# Editing a nanobody against a Paraburkholderia nickel-binding protein

The target is a nickel-binding protein from Paraburkholderia, possibly a single domain of it.

Target sequence: MSYVVVERSFPTPQSDADLSVVEDRLAACSDLHGIVWKRSVVSIDRMHMICEYEAPDAETVRKVQREGSSVFDHIWSGDVIES

Starting nanobody, numbered sequentially along the chain: EVQLVESGGGVVQPGGSLRLSCAASGSRVEYNTMAWYRQAPGKQRELVALIKSDGSIESADSVKGRFTISRVNAKDTVYLQMNSLRPEDTALYYCYMERERMFGDDEYWGQGTLVTVSS

Folding the sequences together gives this model.
Amino acid sequence: MSYVVVERSFPTPQSDADLSVVEDRLAACSDLHGIVWKRSVVSIDRMHMICEYEAPDAETVRKVQREGSSVFDHIWSGDVIES
Amino acid sequence: EVQLVESGGGVVQPGGSLRLSCAASGSRVEYNTMAWYRQAPGKQRELVALIKSDGSIESADSVKGRFTISRVNAKDTVYLQMNSLRPEDTALYYCYMERERMFGDDEYWGQGTLVTVSS
């Protein structure tokens, strides 16, 4: 399992309802591929977002995001450093 | 679509044992909180045992030392081993999955499997 980051930009501010629709579109495929949502950070203007997942690898996350027609800028693997 | 299917219920004498199984499809047991709940006639549904994604386990005091929750991730199956069964354990036993989401959690329930403990 890897820790995978998805960076997103939106052309308009996203409400919680807008983000929930995105999550719903990804749910079935994410569940089947072992992609587990961990944390998200959305910018104050709600136009930029970081989503963090545990997943087999970044490529699996990329495929699921494309299949769900999700908006993303970059997807990469990393290690978590916490306070 | 997440589905949970329980099996293994039946009639057993006091002091006996049963093993319940819950097969999950549409999601993975490894990455979610899995639990067993039970509901006796005329009572509210109550937690029996749970296993979190990190493998940590919690059980109701009434079943500690007698019931053991476990999972086999490769089979997406959760088990409840019930030993030293008592008449008060008679209930409909439900499999439960909780998936953490950005905005609230998703909850899924099985149909239940009946356990009857009587002489």

Every structure and outcome here is a computed prediction, not a lab measurement.

## 1. Y31R/R101Y

The binder's Tyr31, in CDR1, rests against the target's Met1, Gly34 and Val36. Its Arg101, in CDR3, forms salt bridges with the target's Glu23 and Asp24.

The model says Y31R/R101Y greatly weakens the interface, and the starting sequence remains the working design. No reliable pose emerges. Removing a positive charge from beside acidic residues is a plausible cause, though either edit could contribute.

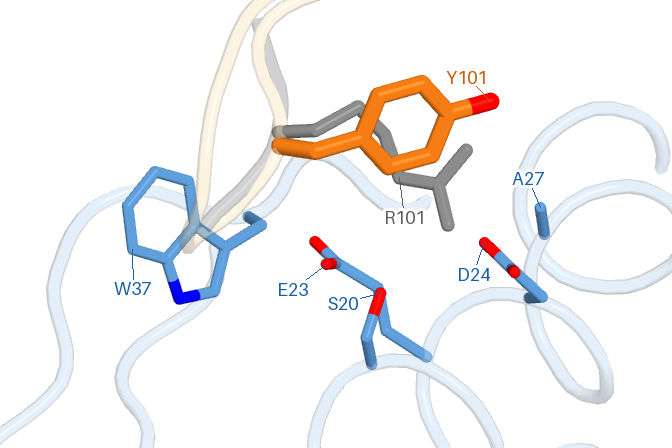
R101Y near the target's Glu23 and Asp24, with the old side chain gray, the new one orange and target residues blue. Each close-up shows one of several predicted models, with close polar atoms joined by dashes; the text counts only contacts that most of the models share.

## 2. R101N

This edit replaces only the binder's Arg101, the partner of the target's Glu23 and Asp24, with a short, neutral amide.

Carrying R101N, the binder is severely impaired in predicted binding, and the model cannot place it with confidence. Asparagine can form hydrogen bonds, but it lacks arginine's reach and charge, which this acidic stretch of helix probably needs.

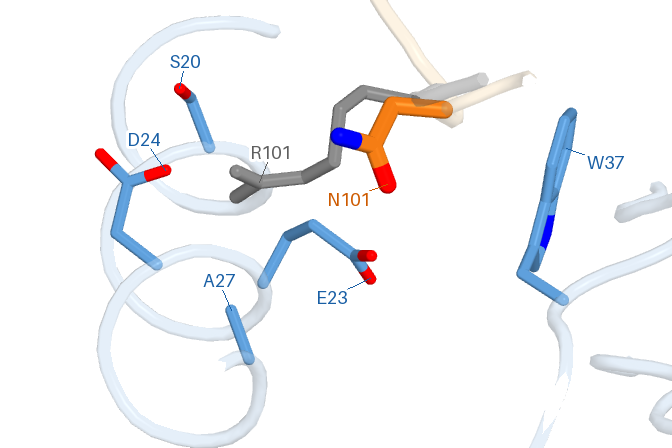
R101N beside the target's Glu23, Asp24 and Ala27.

## 3. R101N/F103I

The same replacement of Arg101 now comes with an edit to the binder's Phe103, whose ring lies against the target's Asp16, Leu19 and Ser20.

Binding-wise, this variant is predicted to be far poorer than the working design, again with no dependable pose. R101N does that much alone, so we learn little about Ile103 except that it offers no rescue.

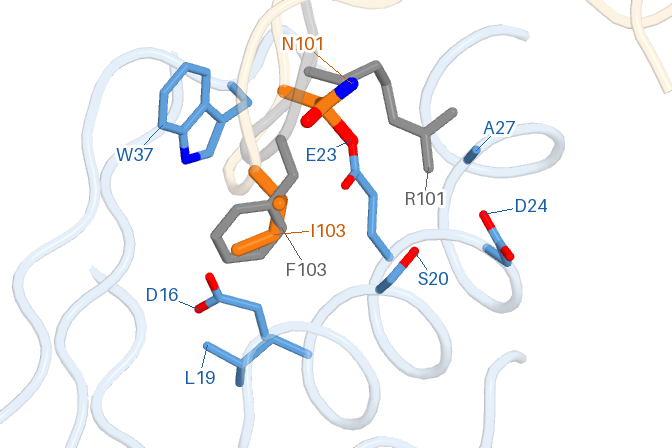
F103I and R101N along the target's Asp16, Leu19, Ser20, Glu23 and Asp24.

## 4. K52R/E100S

The binder's Lys52, in CDR2, has no lasting contact with the target. Its Glu100, in CDR3, leans on the target's Trp37.

The model says K52R/E100S leaves the interface about as strong as before, and neither edit is kept. Arg52 also stays clear of the target, while Ser100 just grazes Glu23 and Trp37. Elsewhere, the binder's Arg101 gains contact with the target's Ala27, and Tyr31 slips off the target's Met1 and Val36. Glutamate at position 100 appears dispensable.

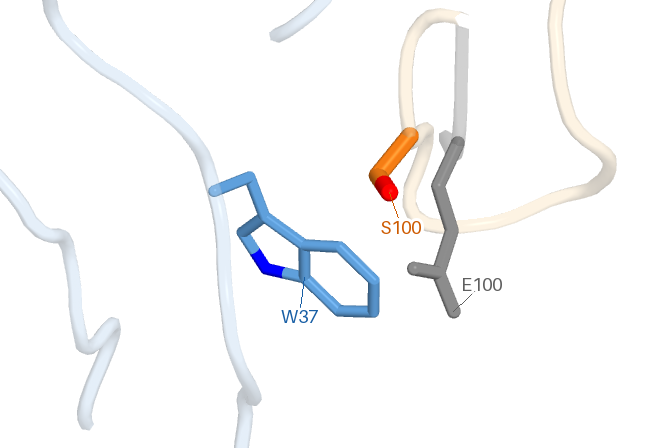
E100S next to the target's Trp37.

## 5. S27T/Y31N

Both edits are in CDR1, where the binder's Ser27 touches the target's Asp31 and its Tyr31 covers the target's Met1, Gly34 and Val36.

With S27T/Y31N, the binder is improved in predicted binding, and this becomes the working design. Thr27 hydrogen-bonds to the target's Asp31. Asn31 bonds to both the side chain and backbone of that aspartate while still touching Val36. The binder's Asn32 and the backbone of its Arg28 also bond to Asp31, and Arg28 settles against the target's Leu32.

Smaller bulk at position 31 may let the loop gather its hydrogen-bond donors around the carboxylate, but the two edits' contributions cannot be separated.

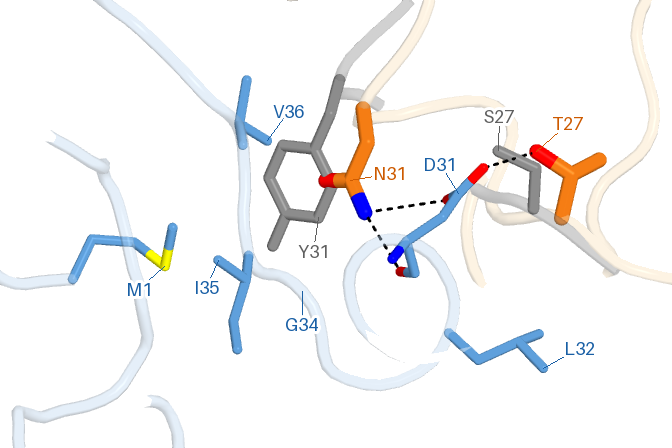
Y31N and S27T around the target's Asp31, Leu32, Gly34 and Val36.

## 6. G26Y/N31W

The binder's Gly26 only brushes the target's Leu32, while its Asn31 hydrogen-bonds to the target's Asp31 and touches Val36. Both become aromatic.

In predicted binding, the G26Y/N31W variant is heavily impaired, so it is dropped. Tyr26 makes only glancing contact, and Trp31 covers the target's Met1, Gly34 and Val36, as the original tyrosine did. The binder's Thr27 and Arg28 lose their bonds to Asp31, and Arg28 leaves Leu32. The added bulk probably displaces the loop.

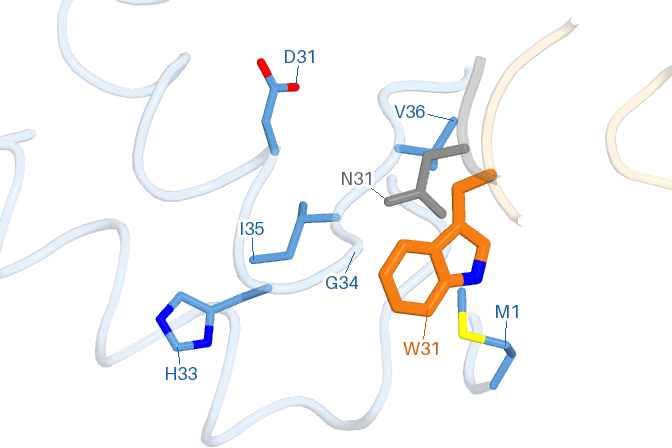
N31W by the target's Met1, Asp31, Gly34 and Val36.

## 7. R28H/N31R

The binder's Arg28 lies against the target's Leu32 and offers a backbone hydrogen bond to Asp31, which the binder's Asn31 also engages.

The model says R28H/N31R sharply weakens the interface, and the working design stands. His28 bonds to the backbone of the target's Leu32. Arg31 reaches the target's Met1 and Val36 and forms a salt bridge with Glu54. However, the binder's Thr27 and Asn32 let go of Asp31, and Arg101 loses its bridge to Glu23. The new ion pair apparently cannot repay those losses.

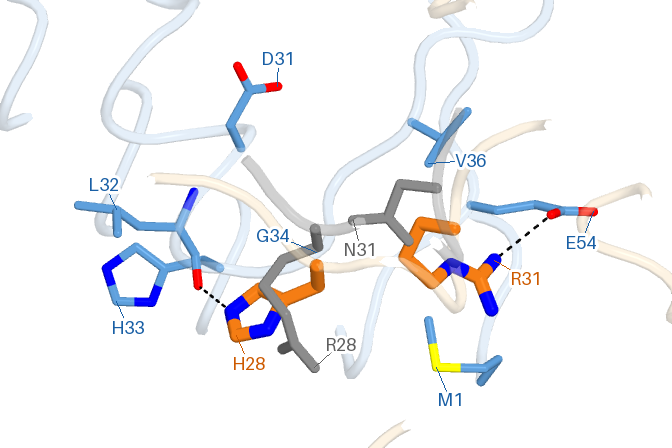
N31R and R28H with the target's Met1, Asp31, Leu32, Val36 and Glu54.

## 8. G26R/F103N

The binder's Gly26 sits at the fringe of the target's Leu32, and its Phe103 covers the target's Asp16, Leu19 and Ser20.

Carrying G26R/F103N, the binder is expected to bind far less well, and no convincing pose is found. Asparagine may be too small and polar to substitute for the ring, although replacing the flexible glycine could also disturb CDR1.

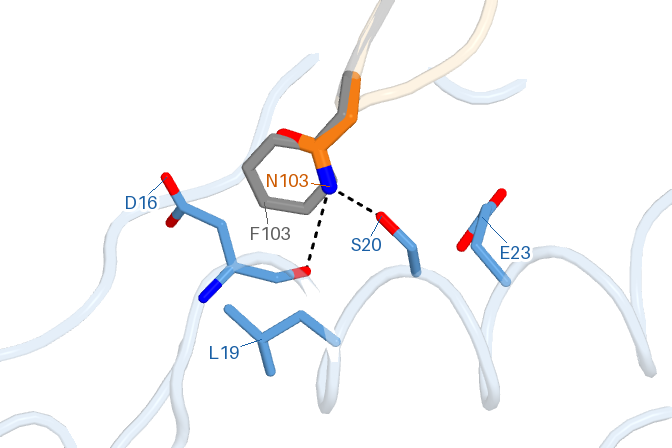
F103N facing the target's Asp16, Leu19, Ser20 and Glu23.

## 9. R101K

In the working design, the binder's Arg101 lies along the target's Glu23, Asp24 and Ala27, forming salt bridges with both acids.

Binding-wise, the R101K variant is predicted to be improved, and it becomes the working design. Lys101 keeps the bridge to Asp24 and still rests on Glu23, though without the ion pair. The backbone of the binder's Phe103 now hydrogen-bonds to Glu23, and its Arg99 gains contact with the target's Ala27.

Given the results with asparagine and tyrosine, positive charge seems to be what matters here. Lysine's slimmer tip may supply it while leaving neighbours room to settle.

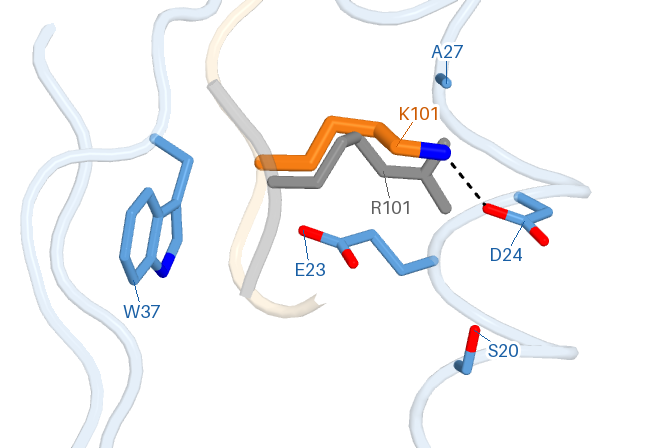
R101K beside the target's Glu23, Asp24 and Ala27.

## 10. T27V/M102N

The binder's Thr27 hydrogen-bonds to the target's Asp31. Its Met102 nestles among the target's Glu23, Trp37, Ser40 and Met49, with a backbone bond to Glu23.

The model says T27V/M102N badly weakens the interface, leaving no trustworthy pose. Valine has threonine's shape without its hydroxyl, and asparagine puts a polar group into a largely hydrophobic site. Either could explain the loss.

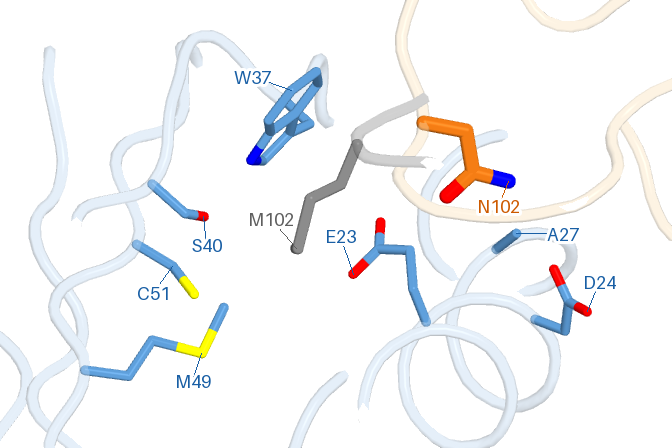
M102N near the target's Glu23, Trp37, Ser40 and Met49.

## 11. N32K/F103N

The binder's Asn32 hydrogen-bonds to the target's Asp31. Its Phe103 contacts the target's Asp16, Leu19 and Ser20 and bonds to Glu23 through its backbone.

With N32K/F103N, predicted binding falls far below that of the working design, and the binder's placement is uncertain. Lysine complements aspartate in charge but may be too long for this spot. Asn103 is again a suspect, though it is never tested alone.

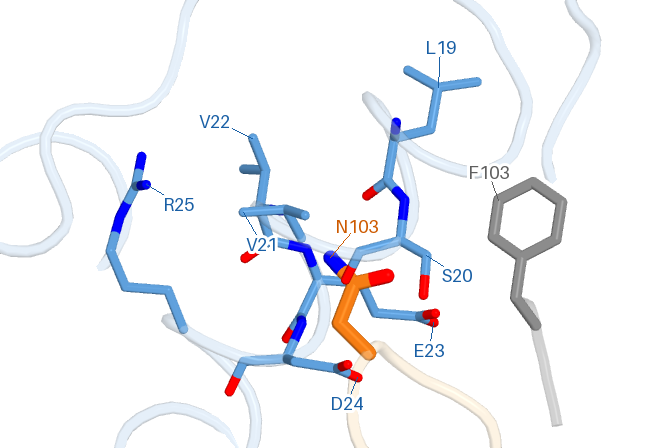
F103N, with the variant laid onto the earlier design's pose, near the target's Leu19, Ser20 and Glu23.

## 12. N31A/F103A

In the current pose, the binder's Asn31 touches the target's Gly34 and Val36, and its Phe103 lies on the target's Asp16, Leu19 and Ser20. Both shrink to alanine.

For binding, the prediction is that N31A/F103A is greatly impaired, with no settled pose. Trimming both loops probably removes too much contact surface, but the cost of each edit is unknown.

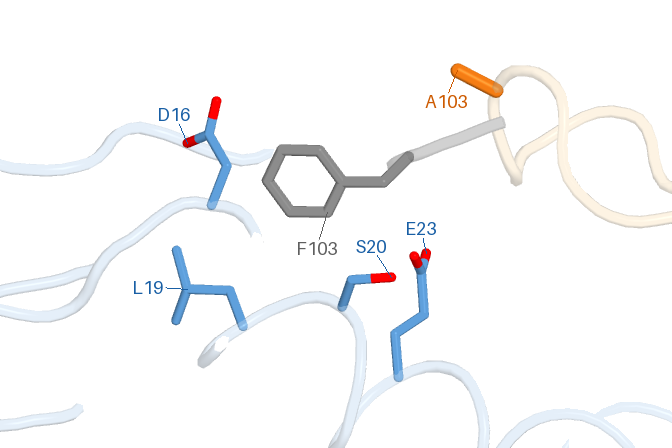
F103A, with the variant laid onto the earlier design's pose, opposite the target's Asp16, Leu19 and Ser20.

## 13. F103I

Here the binder's Phe103 alone changes, exchanging the ring that meets the target's Asp16, Leu19 and Ser20 for a branched hydrophobic side chain.

The model says F103I leaves the interface essentially intact, and the working design keeps phenylalanine. Ile103 loses Leu19 but retains Asp16, Ser20 and the backbone bond to Glu23. An aromatic ring therefore seems unnecessary here.

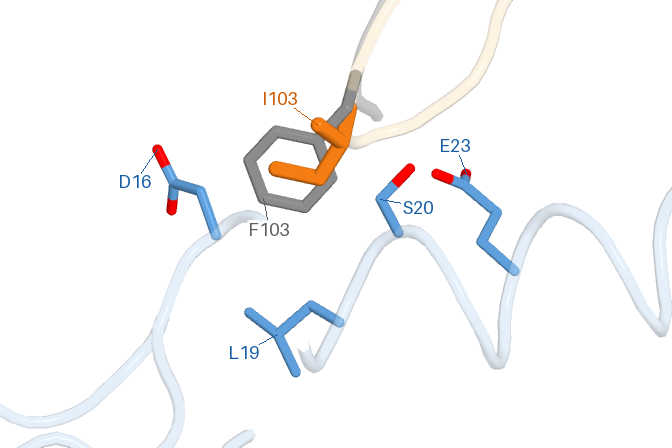
F103I against the target's Asp16, Leu19, Ser20 and Glu23.

## 14. R28S/E100D

The binder's Arg28 rests on the target's Leu32 and bonds to Asp31 through its backbone. Its Glu100 now only skims the target's Trp37.

Carrying R28S/E100D, the binder is impaired in predicted binding, and the edits are discarded. Ser28 keeps the backbone bond but no longer reaches Leu32, while Asp100 is as peripheral as the glutamate. Lost packing against the leucine is the likelier cause.

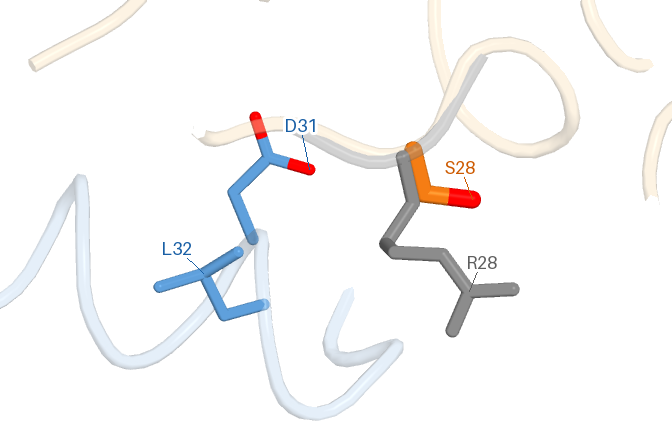
R28S next to the target's Asp31 and Leu32.

## 15. M102W/F103L

The binder's Met102 sits among the target's Glu23, Trp37, Ser40 and Met49, and its Phe103 covers the target's Asp16, Leu19 and Ser20. Both bond to Glu23 through their backbones.

Binding-wise, the M102W/F103L variant is predicted to be impaired and is set aside. Trp102 keeps its backbone bond and loses Ser40, but spreads onto the target's Arg8, Leu19, Val22, Leu26 and Cys51. Leu103 touches Asp16 and Leu19, giving up Ser20 and the bond to Glu23. The large indole may push its neighbour out of place, or leucine may simply fit less well.

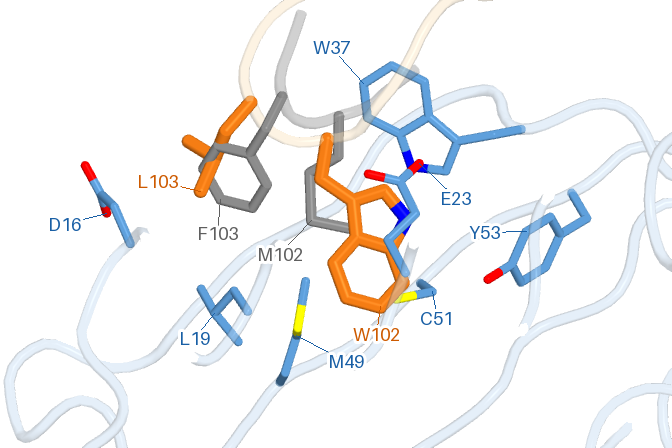
M102W and F103L among the target's Asp16, Leu19, Glu23, Trp37, Met49 and Cys51.

## 16. R28I/F103I

Isoleucine replaces both the binder's Arg28, which lies on the target's Leu32, and its Phe103, which lies on the target's Asp16, Leu19 and Ser20.

The model says R28I/F103I strengthens the interface, making this the working design. Ile28 preserves the Leu32 contact and the backbone bond to Asp31. Ile103 keeps Asp16, Ser20 and its bond to Glu23.

Since F103I alone makes little difference, the gain probably comes from R28I or from the pairing. The contacts do not explain it, though a compact hydrophobe may suit leucine better than a flexible, charged arginine does.

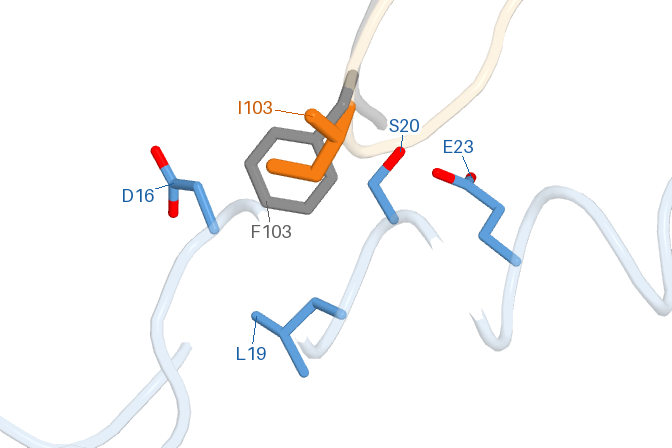
F103I beside the target's Asp16, Leu19, Ser20 and Glu23.

## 17. N31T/R99Y

The binder's Asn31 now touches only the target's Val36. Its Arg99 lies against the target's Ala27 and Asp31 and forms a salt bridge with the latter.

With N31T/R99Y, the binder is expected to bind less well, so the working design is retained. Thr31 still meets Val36. Tyr99 keeps the packing and hydrogen-bonds to the backbone of the target's Ile35, but the salt bridge is gone, as is the bond from the binder's Ile28 to Asp31. Looser engagement of that aspartate is the likely cost.

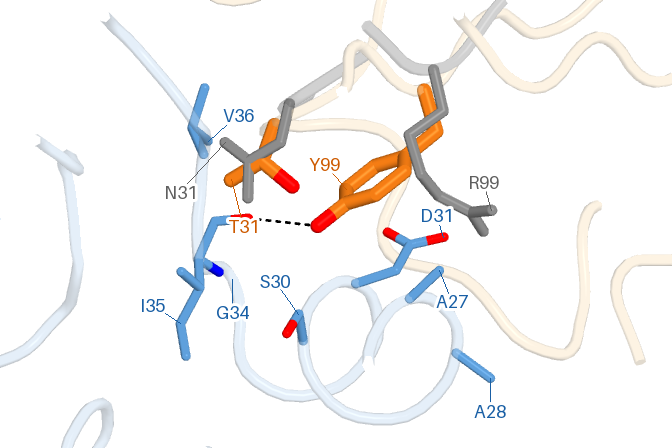
R99Y and N31T near the target's Ala27, Asp31, Ile35 and Val36.

## The final design

Variant 16 is the best overall. It carries S27T/R28I/Y31N/R101K/F103I and is predicted to bind far better than the starting nanobody, with a confidently modelled interface.

Final sequence: EVQLVESGGGVVQPGGSLRLSCAASGTIVENNTMAWYRQAPGKQRELVALIKSDGSIESADSVKGRFTISRVNAKDTVYLQMNSLRPEDTALYYCYMEREKMIGDDEYWGQGTLVTVSS

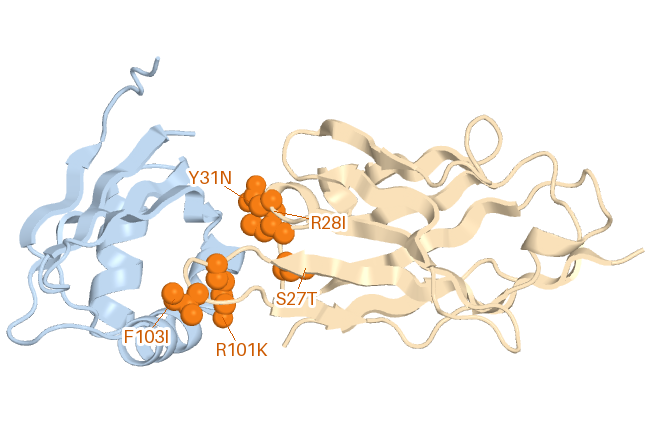
The final complex, with the target pale blue, the binder pale orange and side chains that differ from the start shown as orange spheres.

## What this target wants

The predictions favor a binder that engages the target's acidic helix residues with both CDR1 and CDR3. Around the target's Asp31, that means a hydroxyl at binder position 27, an amide at 32, the backbone of 28 and a salt bridge from Arg99. A hydrophobic side chain at 28 suits the target's Leu32, and a modest asparagine at 31 fits beside Val36.

Near the target's Glu23 and Asp24, the clearest preference is a positive charge at binder position 101, with lysine ahead of arginine. The backbones of 102 and 103 hold Glu23. Methionine at 102 fits against the target's Trp37 and Met49, and either isoleucine or phenylalanine serves at 103. Binder positions 52 and 100 appear to contribute little. The binder's Asp106 sits near the target's like-charged Asp24, a possible liability left untested.

Above all, the predictions argue against a neutral residue at 101. On the less certain evidence of paired edits, they also disfavor bulk at 26 and 31, asparagine or tryptophan at 102, small or polar residues at 103, and new contacts gained at the expense of the bonds to the target's Asp31 and Glu23.